Client: The target is a nitrogen regulatory protein from Gammaproteobacteria: MTLEALLSPRLSLCNLAGSSKKKLLLNIAQAIAEQYPQLDSDTVFNQLIARERLGSTGIGEGVAIPHCRLPGCEHPIGVLCTTEPAVDFDAADRQPVDLLFALLVPEDSEQEHLDTLAQIAGLFSDSRVREKLRAAESGDELYGLAIDSAAAA

The starting design is a 70-residue minibinder: MTARERILRAARRLYRAARREYRGDPGAVRRIEDMYDYLLAQEGDEDLEMAAIQLRFAVKRLRRAYAARQ

Predicted complex (target, then binder):
Amino acid sequence: MTLEALLSPRLSLCNLAGSSKKKLLLNIAQAIAEQYPQLDSDTVFNQLIARERLGSTGIGEGVAIPHCRLPGCEHPIGVLCTTEPAVDFDAADRQPVDLLFALLVPEDSEQEHLDTLAQIAGLFSDSRVREKLRAAESGDELYGLAIDSAAAA
Amino acid sequence: MTARERILRAARRLYRAARREYRGDPGAVRRIEDMYDYLLAQEGDEDLEMAAIQLRFAVKRLRRAYAARQ
């Protein structure tokens, strides 16, 4: 699975609303259900929250990778977001999060989605990539920058 | 080799290197040890992968901070 296959213009969300972790995950879930009407936003939100309760998905440097297995999900779905201001995500480095990549996977996915999580983390390991994405002023710009950064990797 | 075994092997290599590299900074070593212990306690492969990512980012932050002091 390539990172390009996970990304889409409609799920690249610049300055996503939400002043808390819970609100951000709710708004991500709503955006997903809007794009995929067969997916229920409450179910998406509940699965993201359930995973988050097991331990923060903040990885540091202002980045989080919320993720879950999702009933009814037929292929991996990615959501790339920026926020302003940054939001507390209980990350180990105590830095609030302003850059998120949410990953939803089918319930029967095993090896493939572990590799996908590693690839997403790899994208955000480069400070130049993080700063370019933070500078985006629209969803279309965010998407284009992410595609360019994923291709260069 | 399973995904779990790959993750554990890579995490062990990183842990050993970071512990050696920062042995003169007991606070840094304690933080790295705590993160490695947390990683080893993870039962699910997803949780293990996430803990490995968090350890990798923490070590990268330390390396950057030490490079900036020079």

What does the site look like?

Consultant: All structures and outcomes here are computed predictions, not measurements. The target offers a hydrophobic patch of Ile59, Leu114, Leu117, Ala121 and Phe124, bordered by basic Arg51 and Arg69 and acidic Glu61, Asp93 and Asp115. The binder lays its third helix across it, while its first helix reaches the target's Gln111 and Asp115.

Client: What about alanine in place of the binder's Met50, tryptophan in place of Ile53 and valine in place of Lys60?

Consultant: That mutant ranks far lower than the start. Met50 and Ile53 originally cover target Ile59, and Lys60 hydrogen-bonds to the backbone of target Ser125. No reliable pose emerges, but alanine may leave a gap while tryptophan crowds the patch.

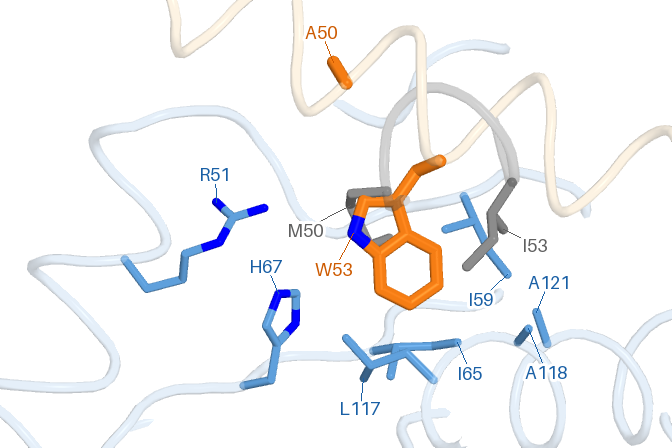
Tryptophan in place of Ile53 and alanine in place of Met50 near target Ile59, with old side chains gray, new ones orange and target residues blue. Throughout, dashed lines are the polar contacts of just the one model drawn; some don't hold up in repeat predictions, and the text doesn't count them.

Client: Leucine in place of Asp45, arginine in place of Gln54 and arginine in place of Lys60?

Consultant: A large predicted loss, with the binder's placement uncertain. Gln54 hydrogen-bonds to the target backbone at Ser56 and Gly58, where arginine may be too long, though any of the edits could be responsible.

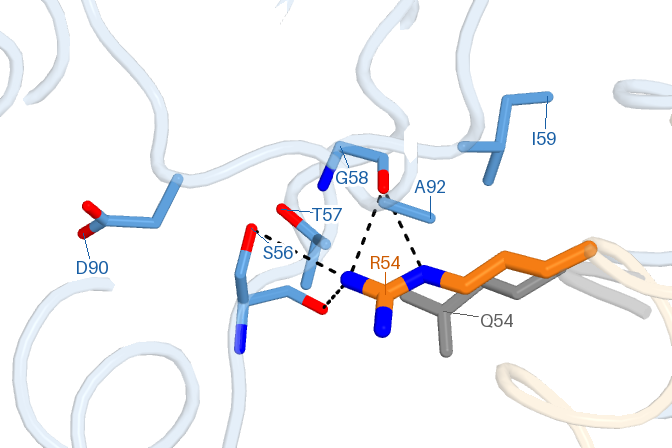
Arginine in place of Gln54, near target Ser56 and Gly58.

Client: Glycine in place of Ala3, arginine in place of Met50 and glutamate in place of Phe57?

Consultant: It ranks lower and has no dependable pose. Phe57 normally rests against the target's Ile59, Ala121, Phe124 and Ser125, a mostly nonpolar surface where burying a charge is probably costly.

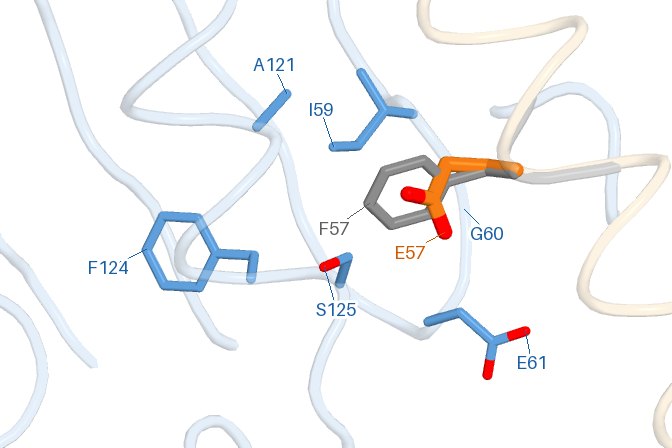
Glutamate in place of Phe57, laid onto the earlier pose near target Ile59 and Phe124.

Client: Glutamine in place of Glu49, alone?

Consultant: A predicted loss. Glu49 lies against target Leu117, and glutamine keeps its size without the charge. With no trustworthy pose, the contacts leave this unexplained.

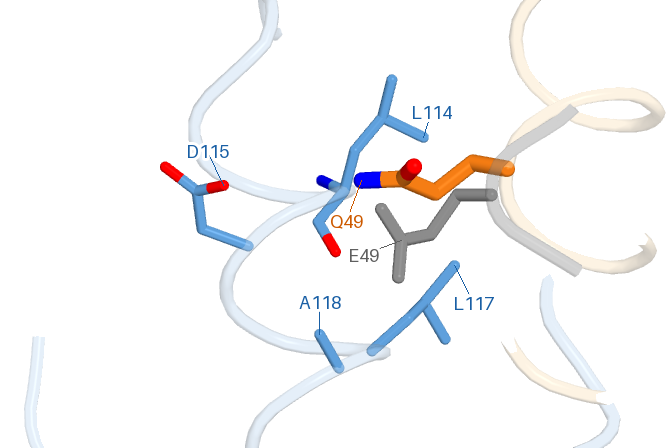
Glutamine in place of Glu49, near target Leu117.

Client: Aspartate in place of Glu49, glutamine in place of Met50, lysine in place of Arg56 and aspartate in place of Phe57?

Consultant: This ranks lower, and its docking is unresolved. Making both Met50 and Phe57 polar plausibly strips hydrophobic cover from target Ile59.

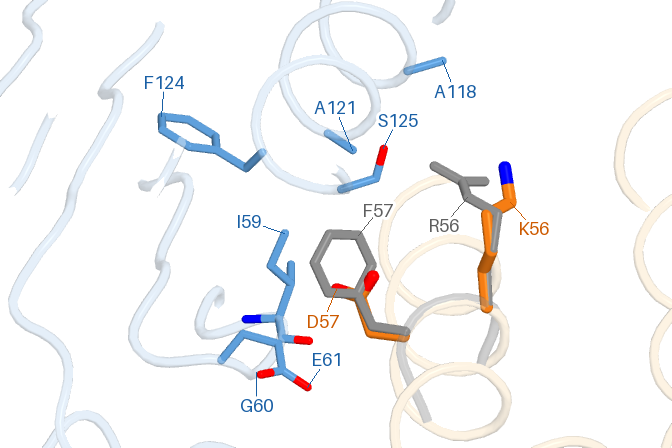
Aspartate in place of Phe57 and lysine in place of Arg56, laid onto the earlier pose near target Ile59 and Ala118.

Client: Glutamine in place of Asp47?

Consultant: A large predicted gain, making this the running best. Aspartate's salt bridge with target Arg51 gives way to glutamine packing against target Leu54. The longer, neutral side chain may suit that nonpolar neighbor better.

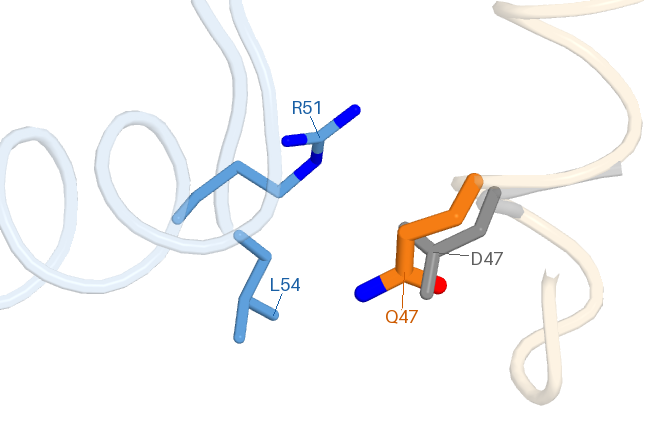
Glutamine in place of Asp47, near target Arg51 and Leu54.

Client: With Gln47 kept, glutamine in place of Arg6?

Consultant: It ranks far lower. The first helix loses its salt bridge to target Asp115, the binder shifts, and Glu46 parts from target Arg69. Arg6 appears to anchor this pose.

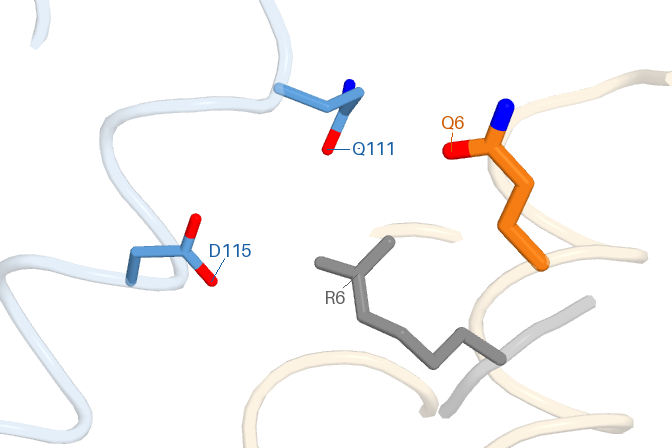
Glutamine in place of Arg6, near target Gln111 and Asp115.

Client: And glutamine in place of Glu49 on this background?

Consultant: Here the predicted loss is large. No convincing pose remains, so the fate of the contact with target Leu117 is unknown.

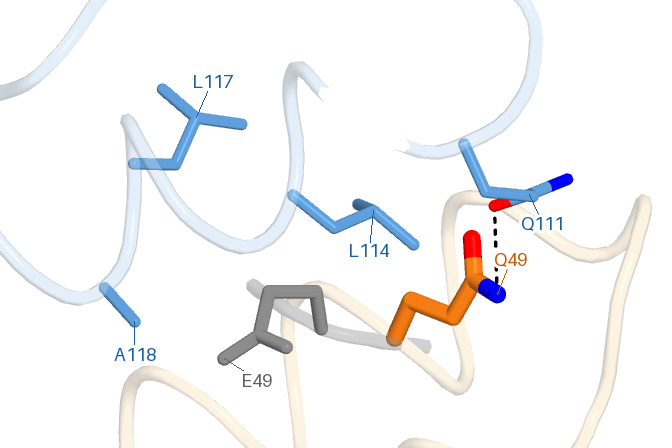
Glutamine in place of Glu49, near target Leu114 and Leu117.

Client: Glycine in place of Ala3, by itself?

Consultant: That ranks far lower. Without the methyl group, contact with target Gln111 nearly vanishes, and the binder moves, losing its bridges to target Asp115 and Arg69. Glycine may also loosen the first helix.

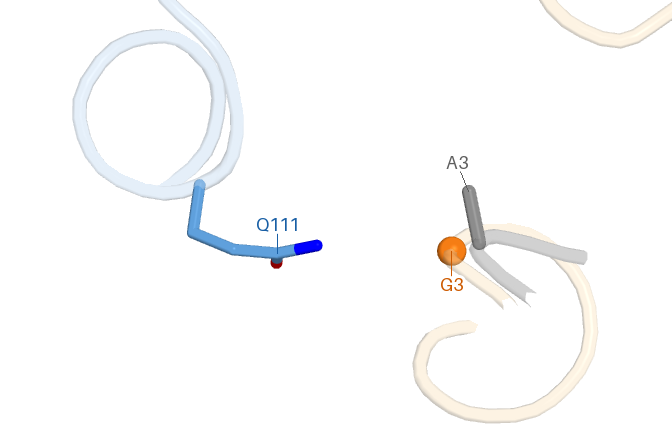
Glycine in place of Ala3 near target Gln111, with the old binder laid onto the new pose.

Client: Leucine in place of Ala3, serine in place of Glu49 and asparagine in place of Arg64?

Consultant: A large predicted loss. Leu3 still meets target Gln111, but position 49 trades target Leu117 for Leu114. The salt bridges from Arg64 to target Glu61 and from Arg6 to target Asp115 both disappear, which may contribute.

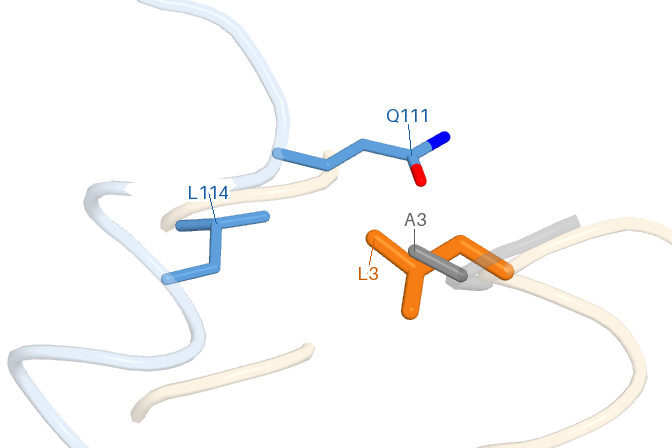
Leucine in place of Ala3, near target Gln111 and Leu114.

Client: Histidine in place of Lys60?

Consultant: The mutant ranks far lower. Lysine's hydrogen bond to the backbone of target Ser125 goes, probably because histidine lacks the reach. The pose changes, and Ala3 and Arg6 lose their partners too.

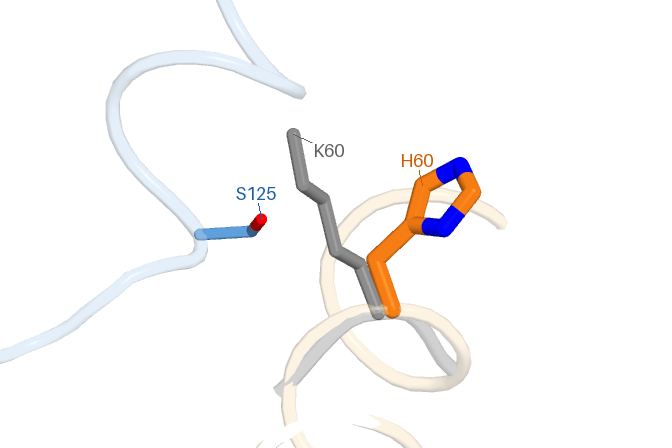
Histidine in place of Lys60 near target Ser125, with the old binder laid onto the new pose.

Client: Leucine in place of Tyr22, glutamine in place of Met35, proline in place of Gly44 and methionine in place of Glu49?

Consultant: Together, a predicted loss. Pro44, in a loop, gains contact with target Gln111, and Met49 leans on target Leu114 instead of Leu117. That apparently fails to offset losing the contacts of Ala3, Arg6 and Asp45.

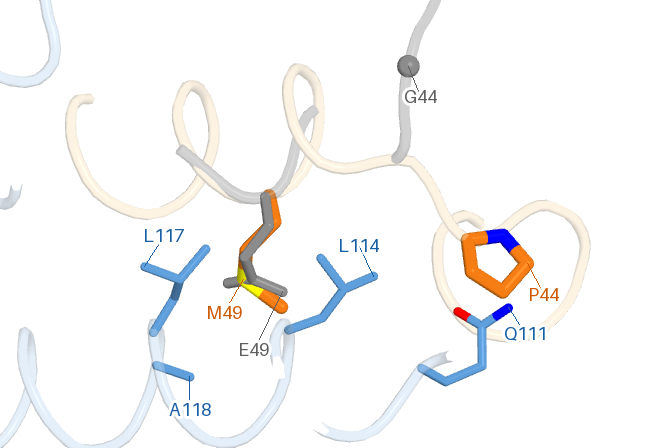
Methionine in place of Glu49 and proline in place of Gly44, near target Gln111 and Leu114.

Client: Arginine in place of Asp37, glycine in place of Glu46, lysine in place of Arg61 and valine in place of Arg64?

Consultant: This ranks higher and becomes the running best. The binder repositions: position 46 gives up target Arg69, and its backbone hydrogen-bonds to target Arg51, which also pairs with Glu49. Position 61 switches its bridge from target Asp93 to Glu61. Val64 rests on target Asp126, giving up arginine's bridge to target Glu61 but perhaps relieving repulsion from target Arg130. Arg37, on the second helix, makes no lasting contact. No single edit can take the credit.

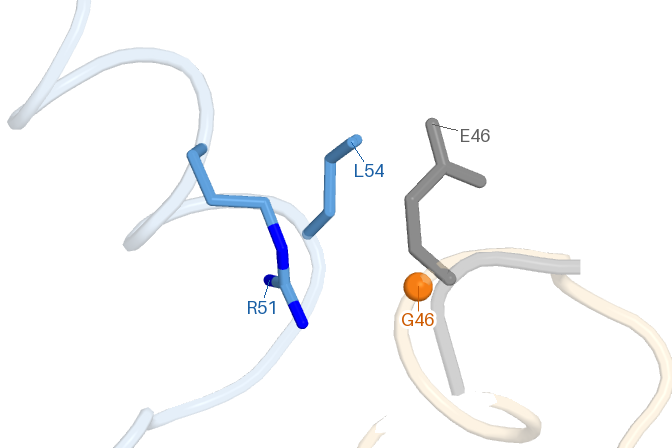
Glycine in place of Glu46 near target Arg51 and Leu54, with the old binder laid onto the new pose.

Client: From there, valine in place of Arg6, arginine in place of Met50, arginine in place of Lys60 and alanine in place of Val64?

Consultant: A large predicted loss. Met50 sits against target Arg51 and Thr57, whereas arginine turns to the target backbone at Ser56 and Asp90. Position 60 leaves target Ser125 for Gly122, and Val6 only grazes target Gln111. New hydrogen bonds may not repay the lost packing.

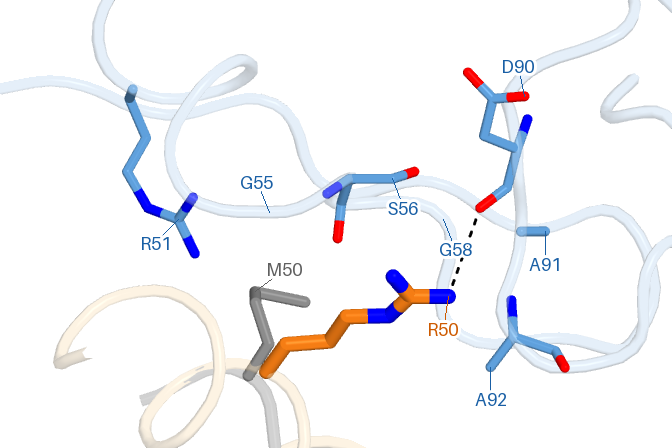
Arginine in place of Met50, near target Ser56 and Asp90.

Client: Arginine in place of Lys61?

Consultant: The rank is essentially unchanged, so lysine stays. Both pair with target Glu61 and touch target Ser125, suggesting either positive side chain serves.

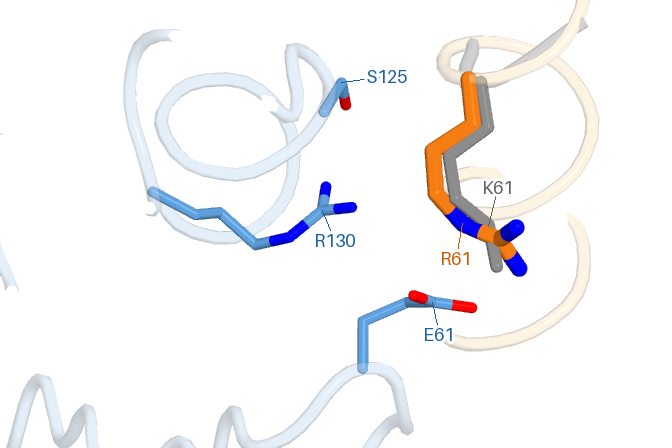
Arginine in place of Lys61, near target Glu61 and Ser125.

Client: Leucine in place of Asp45?

Consultant: It ranks about level and is not kept. Neither residue holds a target contact in this pose, which probably explains the indifference.

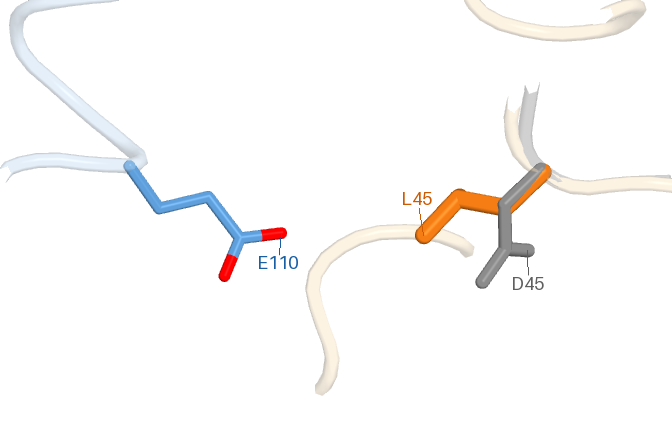
Leucine in place of Asp45, with target Glu110.

Client: Glutamine in place of Gly46, isoleucine in place of Gln47, valine in place of Gln54 and asparagine in place of Lys61?

Consultant: That combination ranks far lower. Ile47 meets target Leu54 and Val54 keeps target Ile59, but the binder slides, and positions 46 and 49 lose their bonds to target Arg51. Neutral Asn61 hydrogen-bonds to target Arg130 instead of bridging to target Glu61. The broken charge pairs may outweigh the added packing.

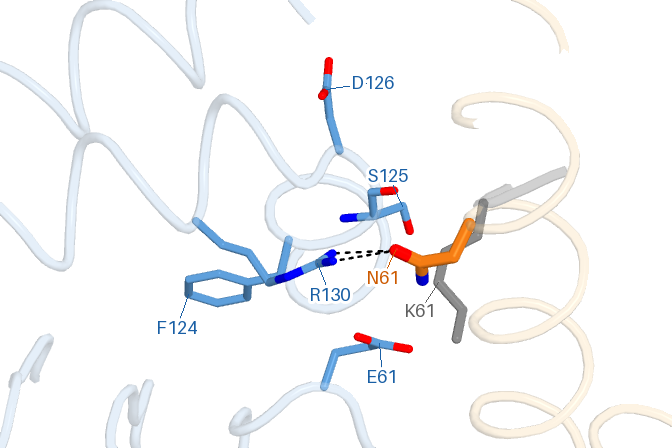
Asparagine in place of Lys61, near target Glu61 and Arg130.

Client: Valine in place of Ile7, proline in place of Glu49, valine in place of Arg56 and threonine in place of Val64?

Consultant: The predicted loss is large. Glu49's bonds to target Arg51 and His67 vanish, as does Arg56's bridge to target Asp115. Proline may also distort the third helix. Positions 7 and 64 keep their partners.

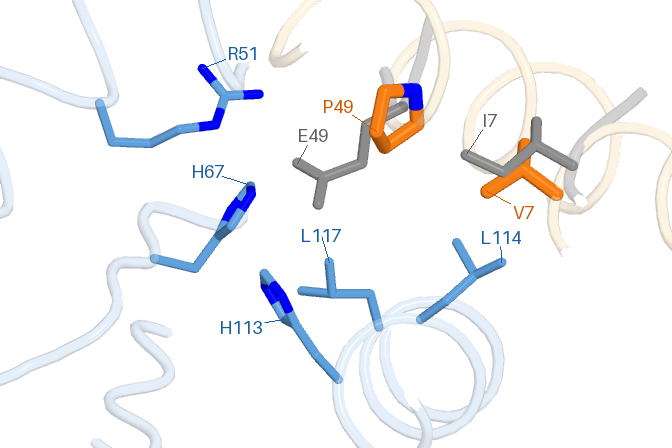
Proline in place of Glu49 and valine in place of Ile7, near target Arg51, His67 and Leu114.

Client: Glutamate in place of Gly46, glutamine in place of Glu49 and arginine in place of Lys61?

Consultant: A predicted gain, and the new running best. In a shifted pose, Glu46 regains its bridge to target Arg69 and its hydrogen bond to target His113. Position 49 leaves target Arg51 and His67 to bond with the backbone of target Leu114 and lie against target Leu117. Arg61 pairs with both target Glu61 and Asp93. Alone, Gln49 ranks lower on earlier backgrounds and Arg61 is neutral, so their value seems to depend on context.

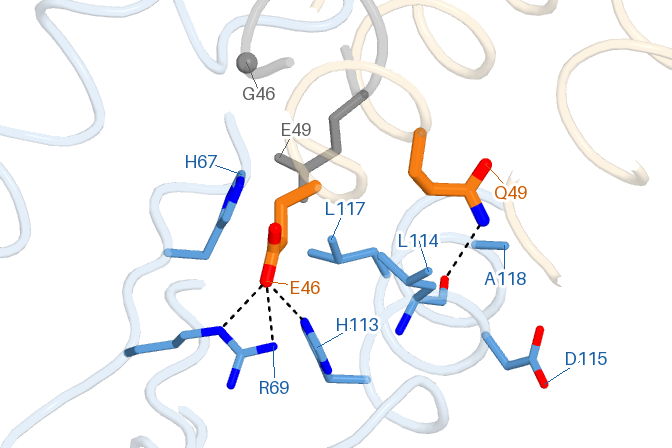
Glutamine in place of Glu49 and glutamate in place of Gly46, near target Arg69, His113 and Leu114.

Client: Which design is best overall?

Consultant: That last mutant: MTARERILRAARRLYRAARREYRGDPGAVRRIEDMYRYLLAQEGDEQLQMAAIQLRFAVKRLRVAYAARQ

It ranks far higher than the start, with a confidently predicted interface. It carries Arg37, Gln47, Gln49 and Val64, while Glu46 and Arg61 are back as they began.

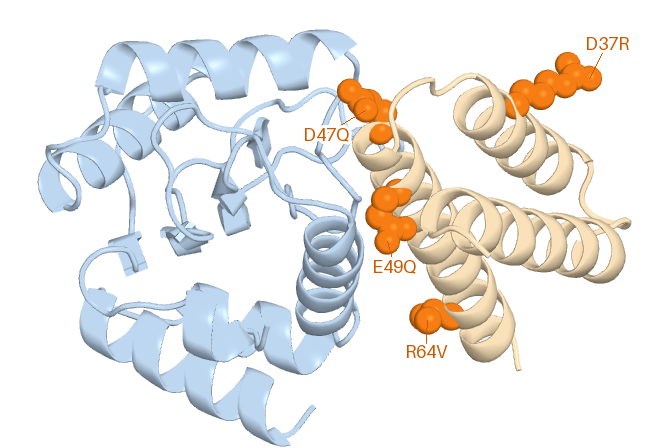
The final complex, target pale blue and binder pale orange, with side chains that differ from the start as orange spheres.

Client: So what does this target want from a binder?

Consultant: The predictions favor a helix with a hydrophobic center: Ile53 and Phe57 over the target's Ile59 and Ala121, and Met50 against its Thr57 and His67. Around that, they favor neutral Gln47 beside target Leu54, and long polar side chains that reach the target backbone, namely Gln54, Lys60 and, in this final context only, Gln49. Complementary charges flank the center, with Glu46 facing target Arg69 and a positive residue at 61 facing target Glu61.

They disfavor glycine at 3, histidine at 60 and removing Arg6's charge while it pairs with target Asp115, each seen as a single edit. Polar or charged residues at 50 and 57, replacements for Gln54 and proline at 49 also look best avoided, though that evidence comes only from combined edits.